The target is a replication protein A 70 kDa DNA-binding subunit-like protein from Schistocerca, possibly a single domain of it.

Target sequence: MSTFPAAEYTPPQPKLKICPVAKLSPYREVWVIKARVENKTIQLISNQKGEWRLFSVKLVDESGEIKATAFNQVCDKFYGLITEGREYFISQCKLKPENKRYSEVNHDYQMTFTNQTIVIPVTSPGETFT

Starting antibody Fv, with the heavy (H:) and light (L:) chains each numbered sequentially: VH: QVQLKQSDAELVKPGASVKISCKASGYTFTEYGMHWVKQKPEQGLDWIGYIDPDDGYTKYNEKFKDKVTLTADKSSSTASMHLNSLTSEDSAVYFCKRERGKLDYWGQGTTLTVSS VL: DILMTQSHKFMSTSVGDRVSITCKASQDINNFLAWYQQKPGRSPKVLIYSASDRFTGVPDRFTGSGSGTDFTLTISNVQSEDLTDYFCQQALLPPDTFGVGTKLELK

Computed backbone of the complex, before any changes:
């Protein structure tokens, strides 16, 4: 007697291992972090090249911290989605070297949110990314 | 203190394969990625690729992806670069370099000579 | 890939002089540029990162400047040990790319 073999026999989905914040680098193209949001700020910047709006946050886990910034349309997209003190799974940010003159974050790199960035709230303690 | 000790110079024939090793000491091997760089005389430096020794994740420069395989052995704290199908164009000095850019740790270099 | 161009392969100078070595990027890299010194048979040694920040232990006679696409390494009061190779590297985007270098020689 044939049962529903395709639906009931789905192989296990691969899990993407959570990357420690301290190990983020631009040389790792595929990663997911599980991080708490701290120090959320928003500002309008004006100079000779025009006006920008941005928000920045510090993303923290047990391994370390990294600064993350969103600009203009990307700022508008994510500002309301990210709450200080909350924990999120985050992927697909762009990484670049940290500018030590303007940052006290202890990381070699910083992040920029992009239109491809995925932000998913962690809804329970110990939740894993699947 | 952090040290990256590379394997000795190699003289090999065209068509062969070679493995160049880089043994790390003075830090926790799995905490930092490792880069590999090629230097030909008078032609400057080429970035070959990157490996994270914690999980073996690799990123290759596209121009080397069919030439090079990077590996890391946690038990010996050794990163290795395997080069296949050697030609005279592979003759160069090869360096390993630890990832963190503000801390400048390079291996001493390994000279590879490919001659018939 | 971001191309890094050093327009002079060789530069002649004398001990005590001031010399400037240039590097151009094929696109805007902000200040994400490093300068290296390399002596014959040795591994590269970083001098400057973030275009103008001197690495620990690097003498004050080495000064980095520029942003965007045009960068300069200036060596004041050149010493005999400075007569070696210098190259730039962009640190903005993989793959890492390097200038071919400028060799500083005795006039």

Nothing here was measured in the lab: all structures and binding effects are computational predictions.

## Variant 1: L:S52T

L:Ser52, in CDR-L2, has no steady contact with the target, and L:S52T adds a methyl group to it. Computational scoring places the variant about level with the incumbent, which for now is the starting design. The threonine only grazes target Arg101, probably too lightly to matter, and the serine stays.

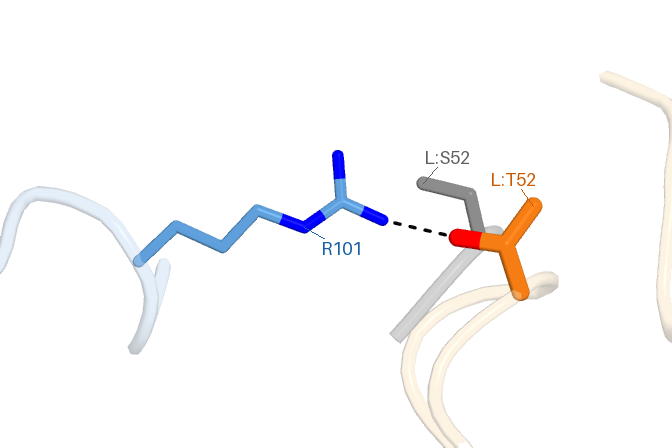
L:S52T beside target Arg101, with the old side chain in gray, the new one in orange and the target in blue. Only one of the repeated predictions is pictured each time, with dashes for its possible hydrogen bonds; only those that persist from model to model count as bonds in the text.

## Variant 2: H:Y50F + H:D52E + H:Y57E

All three positions lie in CDR-H2. H:Tyr50 packs against target Tyr27, and H:Asp52 forms salt bridges with target Lys23 and Arg28. H:Tyr57 rests on Arg28 and hydrogen-bonds to the backbone of target Glu29.

Introducing these mutations is predicted to lower binding, so they are dropped. H:Phe50 still meets Tyr27, but H:Glu52 pairs only with Lys23, leaving H:Asp54 to pick up Arg28. H:Glu57 hardly reaches Arg28 and loses the backbone bond. An acid near Glu29 may also be unwelcome, though this variant cannot separate the causes.

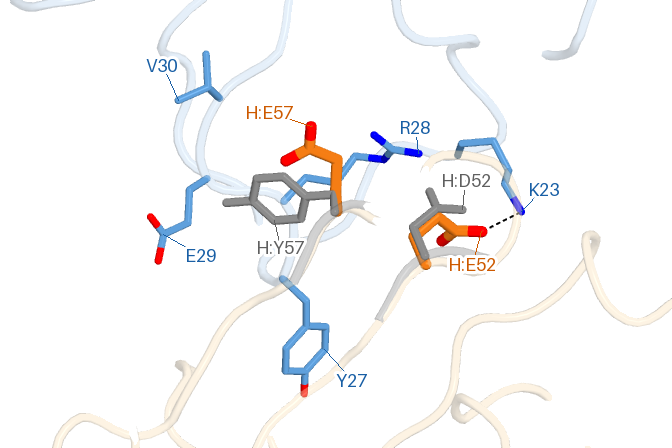
H:D52E and H:Y57E with target Lys23, Tyr27, Arg28 and Glu29.

## Variant 3: H:R100N + L:P94F

H:Arg100, in CDR-H3, lies against target Asp108 and forms a salt bridge with it. L:Pro94, in CDR-L3, packs on target Pro26 and Tyr27.

Predicted binding strength is lower than for the incumbent, and neither mutation is kept. The short, neutral H:Asn100 merely brushes Asp108 and Tyr109, while L:Phe94 holds Tyr27 but lets go of Pro26. The missing charge pair and the poorer fit against the target loop are both plausible costs.

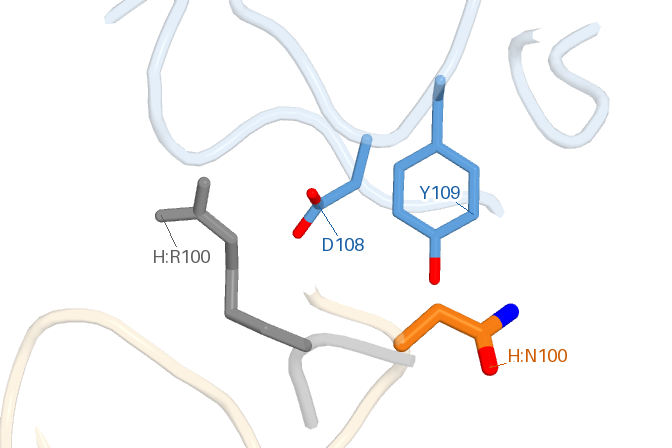
H:R100N with target Asp108 and Tyr109.

## Variant 4: H:D52Y + H:K59F + L:F32M

H:Asp52 pairs with target Lys23 and Arg28, while H:Lys59, also in CDR-H2, packs and pairs with target Glu29. L:Phe32, in CDR-L1, sits against target Lys96 and Pro97.

The computed verdict is a badly impaired binder, and the incumbent stands. The model cannot place this variant reliably, so there are no new contacts to read. Swapping complementary charges for bulky rings is a likely problem, but the loss of the L:Phe32 ring could contribute too.

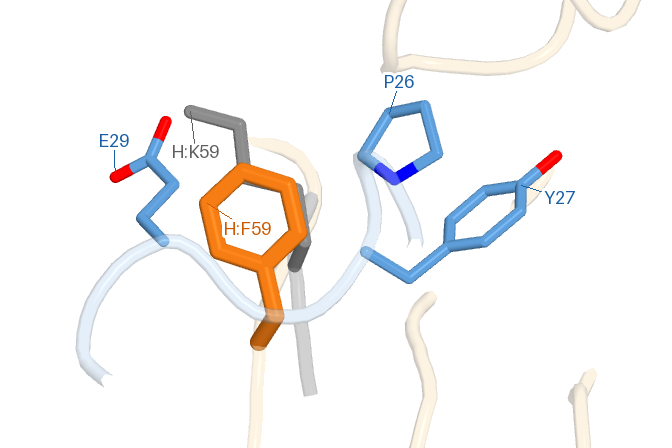
H:K59F with target Pro26, Tyr27 and Glu29.

## Variant 5: L:S52D

This mutation puts a negative charge on L:Ser52, which makes no lasting target contact. The variant's predicted standing is roughly that of the incumbent. Although target Arg101 is nearby, the aspartate finds no steady partner and is not retained. Being near an opposite charge is evidently no guarantee of a salt bridge.

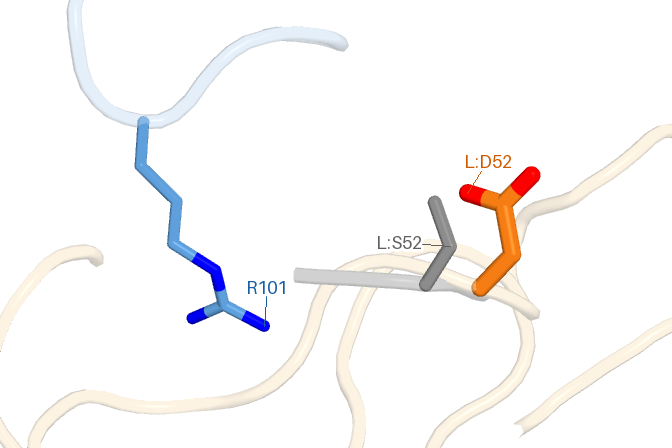
L:S52D near target Arg101.

## Variant 6: H:L103I

H:Leu103 belongs to CDR-H3 but does not engage the target. Introducing the isomeric isoleucine is expected to leave binding essentially intact. It makes no steady contact either, and L:Phe32 slips off target Lys96 at no apparent cost. The incumbent keeps its leucine.

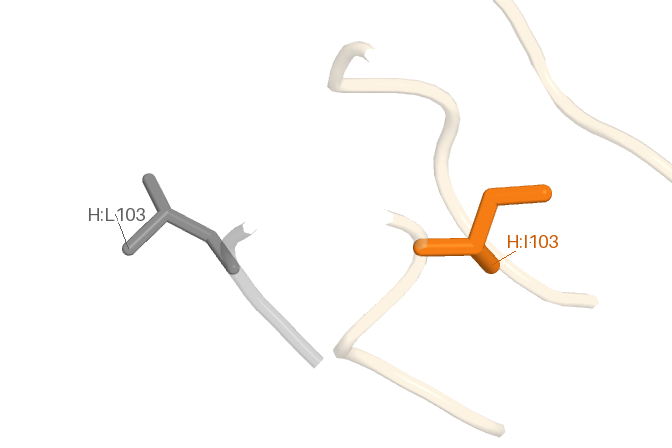
H:L103I, with the old binder laid onto the new pose and no target residue close enough to draw.

## Variant 7: H:H35Y + L:D53Y

H:His35, in CDR-H1, is one of the residues packed around target Tyr27. L:Asp53, in CDR-L2, forms a salt bridge with target Arg101.

Modelled binding is far weaker than for the incumbent, and the pair is discarded. No trustworthy pose emerges. A larger ring at H:35 might crowd Tyr27, and a tyrosine at L:53 gives up the charge that matched Arg101, but neither mutation is tested alone.

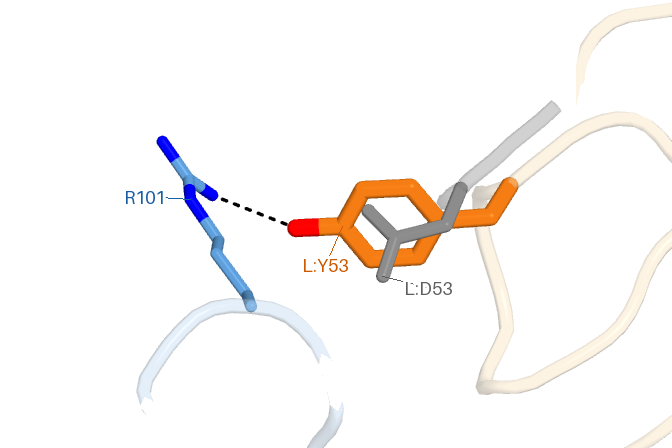
L:D53Y with target Arg101.

## Variant 8: H:D52E + L:A91I

H:Asp52 bridges target Lys23 and Arg28, and L:Ala91, in CDR-L3, just skims target Pro97. Both get longer side chains.

The prediction is an equivalent binder, so the incumbent remains. H:Glu52 packs and pairs with Lys23 but loses Arg28, and L:Ile91 still only skims Pro97. Meanwhile, H:Glu99 gains packing against target Tyr27 and Tyr109. Since H:D52E is tolerated here, the drop in variant 2 may owe more to the other mutations made there.

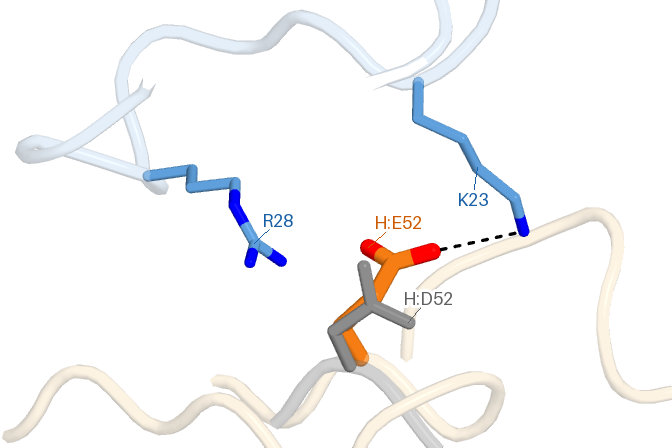
H:D52E with target Lys23 and Arg28.

## Variant 9: L:L92K + L:L93E

In CDR-L3, L:Leu92 lightly touches target Leu95, Lys96 and Pro97, while L:Leu93 has no steady contact. Scoring of the modelled complex puts the double mutant about even with the incumbent, and it is set aside.

L:Lys92 only brushes Pro97, and L:Glu93 has no stable partner. Target Lys94 and Lys96 make this neighborhood positive, so the added acid and base could be offsetting each other, although the contacts do not show it.

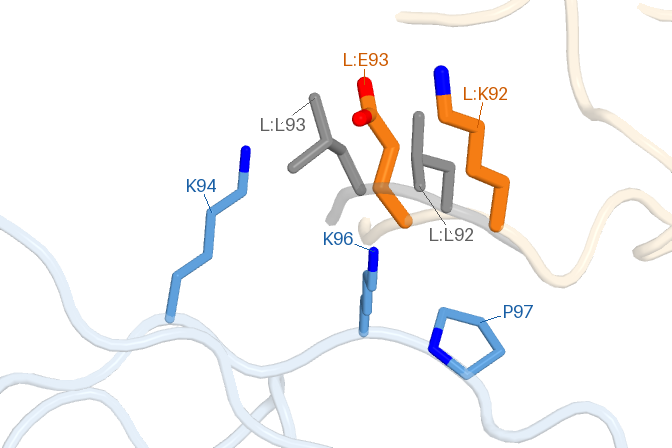
L:L92K and L:L93E with target Lys94, Lys96 and Pro97.

## Variant 10: H:D55Q

H:Asp55, in CDR-H2, forms a salt bridge with target Arg28. Introducing a neutral glutamine is predicted to weaken binding, so the aspartate stays.

H:Gln55 still hydrogen-bonds to Arg28, but the pose shifts and H:Lys59 no longer packs against target Glu29. As a lone mutation, this is good evidence that the position prefers aspartate, probably because a charge pair holds Arg28 more firmly than a neutral hydrogen bond does.

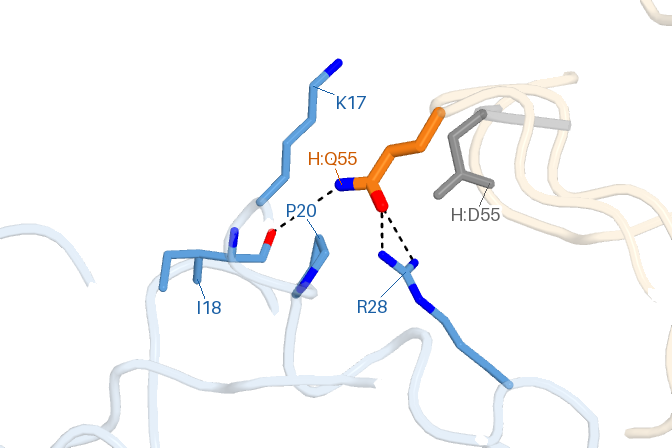
H:D55Q with target Lys17, Ile18, Pro20 and Arg28.

## Variant 11: H:Y50W + H:G101R

H:Tyr50 packs against target Tyr27, and H:Gly101, in CDR-H3, makes only glancing contact with target Asp108. Computed binding strength is higher than for the incumbent, and this variant takes its place.

The broader ring of H:Trp50 covers both Tyr27 and Arg28. H:Arg101 lies along target Pro97 and hydrogen-bonds to the backbone of Glu98 and Asp108, while its own backbone also bonds to Asp108. Elsewhere, H:Asp54 gains a salt bridge to target Lys17, and L:Phe32 loses its packing on Lys96. Both new side chains seem to fill unused space, so neither can take sole credit.

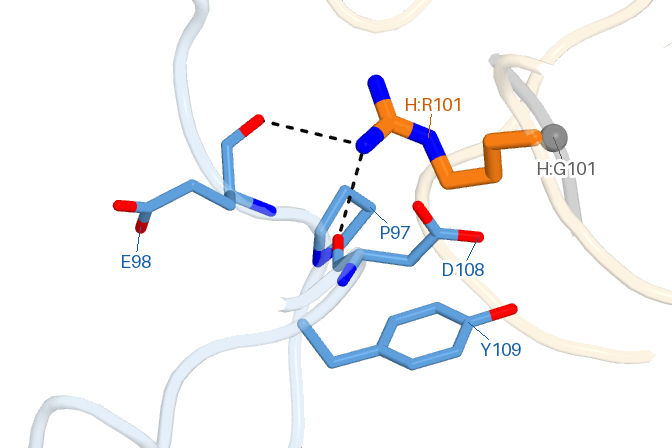
H:G101R with target Pro97, Glu98, Asp108 and Tyr109.

## Variant 12: L:L93E

L:Leu93 still has no steady target contact, and this time it becomes glutamate without a change at L:92. The computed verdict is an improved binder, which becomes the incumbent.

The contacts do not explain the gain, since L:Glu93 has no steady partner here either. Longer-range attraction to target Lys94 and Lys96 is one possibility. That would fit variant 9, where a neighboring lysine may have cancelled the benefit, but the heavy chain has also changed since then.

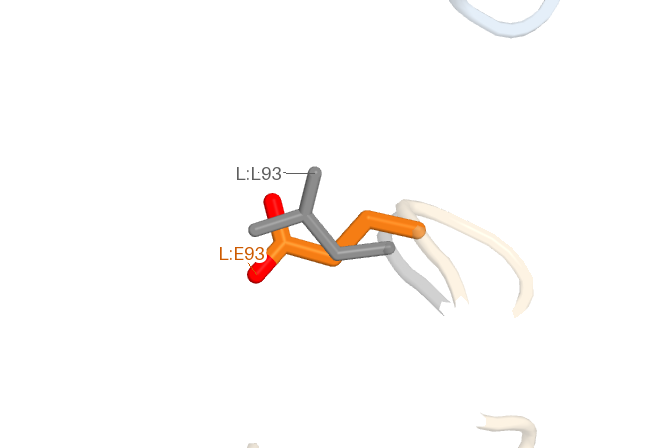
L:L93E, with no target residue near enough to be drawn.

## Variant 13: H:Y57T + H:K59R + L:L92S

In the incumbent, H:Tyr57 packs on target Arg28 and bonds to the backbone of Glu29. H:Lys59 touches target Tyr27 and pairs with Glu29, and L:Leu92 grazes target Pro97. Computational scoring places the triple mutant above the incumbent, and all three mutations are carried forward.

H:Thr57 hydrogen-bonds to Arg28. H:Arg59 keeps the Glu29 salt bridge, packs on Tyr27 and Glu29, and reaches the backbone of Pro26. L:Ser92 bonds to target Lys96 through both its side chain and its backbone. H:Glu99 also engages target Tyr109, while a few contacts lapse, including the Lys17 salt bridge.

The new hydrogen bonds probably outweigh the losses, though the credit cannot be divided. H:57 evidently does not need a ring in this setting.

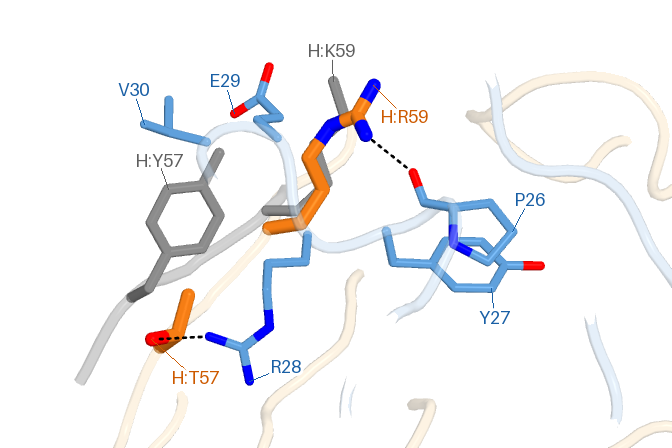
H:K59R and H:Y57T with target Pro26, Tyr27, Arg28 and Glu29.

## Variant 14: H:E31Q

H:Glu31, in CDR-H1, sits at the edge of contact with target Lys23. Introducing glutamine should, by prediction, leave binding about the same. The contact remains marginal, which suggests that this charge contributes little, unlike that of H:Asp55. The incumbent is unchanged.

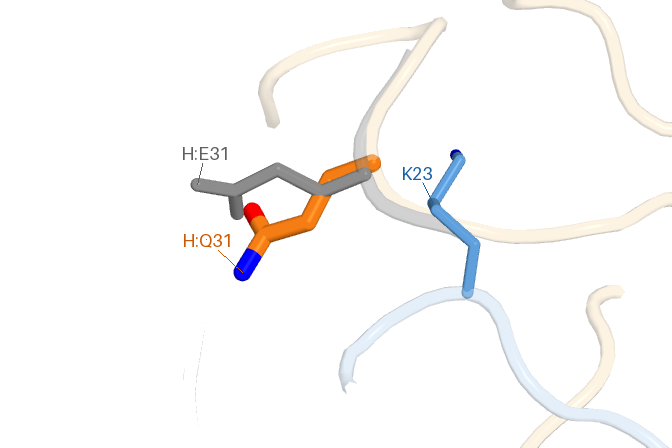
H:E31Q with target Lys23.

## The final design

The best design overall is variant 13, which carries H:Y50W + H:Y57T + H:K59R + H:G101R + L:L92S + L:L93E. It is predicted to bind far better than the starting design, with a confidently modelled interface. In this complex, L:Glu93 does form salt bridges with target Lys94 and Lys96.

Final sequences: VH: QVQLKQSDAELVKPGASVKISCKASGYTFTEYGMHWVKQKPEQGLDWIGWIDPDDGTTRYNEKFKDKVTLTADKSSSTASMHLNSLTSEDSAVYFCKRERRKLDYWGQGTTLTVSS VL: DILMTQSHKFMSTSVGDRVSITCKASQDINNFLAWYQQKPGRSPKVLIYSASDRFTGVPDRFTGSGSGTDFTLTISNVQSEDLTDYFCQQASEPPDTFGVGTKLELK

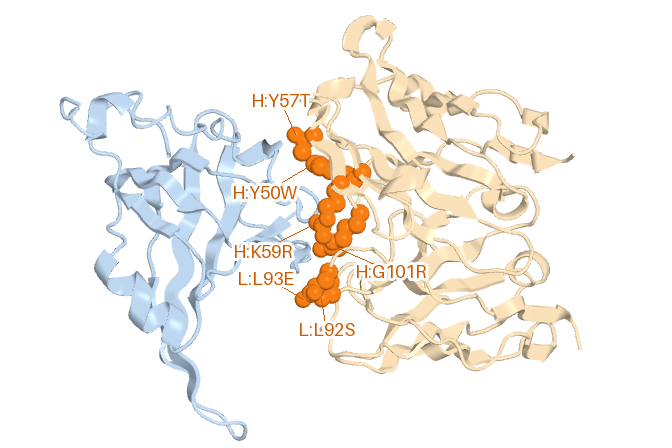
The whole final complex, with the target in pale blue, the binder in pale orange and the side chains that differ from the start as orange spheres.

## What this target wants

The predictions favor a snug enclosure for target Tyr27, built from H:His35, H:Trp47, H:Trp50, H:Arg59, L:Pro94 and the hydrogen-bonding L:Asp96. Around it, they favor matched charges: acids at H:52 and H:55 for target Lys23 and Arg28, a base at H:59 for Glu29, and arginine at H:100 for Asp108. A small hydrogen-bonding residue works at H:57.

Along the target stretch from Lys94 to Asn99, the favored design uses L:Phe32 and H:Arg101 to pack on Pro97, a serine at L:92 to bond with Lys96, and an acid at L:93 facing the lysines.

The predictions argue against neutralizing H:Asp55. They also caution against replacing salt-bridging residues with aromatics, enlarging H:35 or L:94, shortening H:Arg100 and placing an acid at H:57, although these were only tried in combinations. The mutations tried at the peripheral positions L:52, H:31 and H:103 make little predicted difference.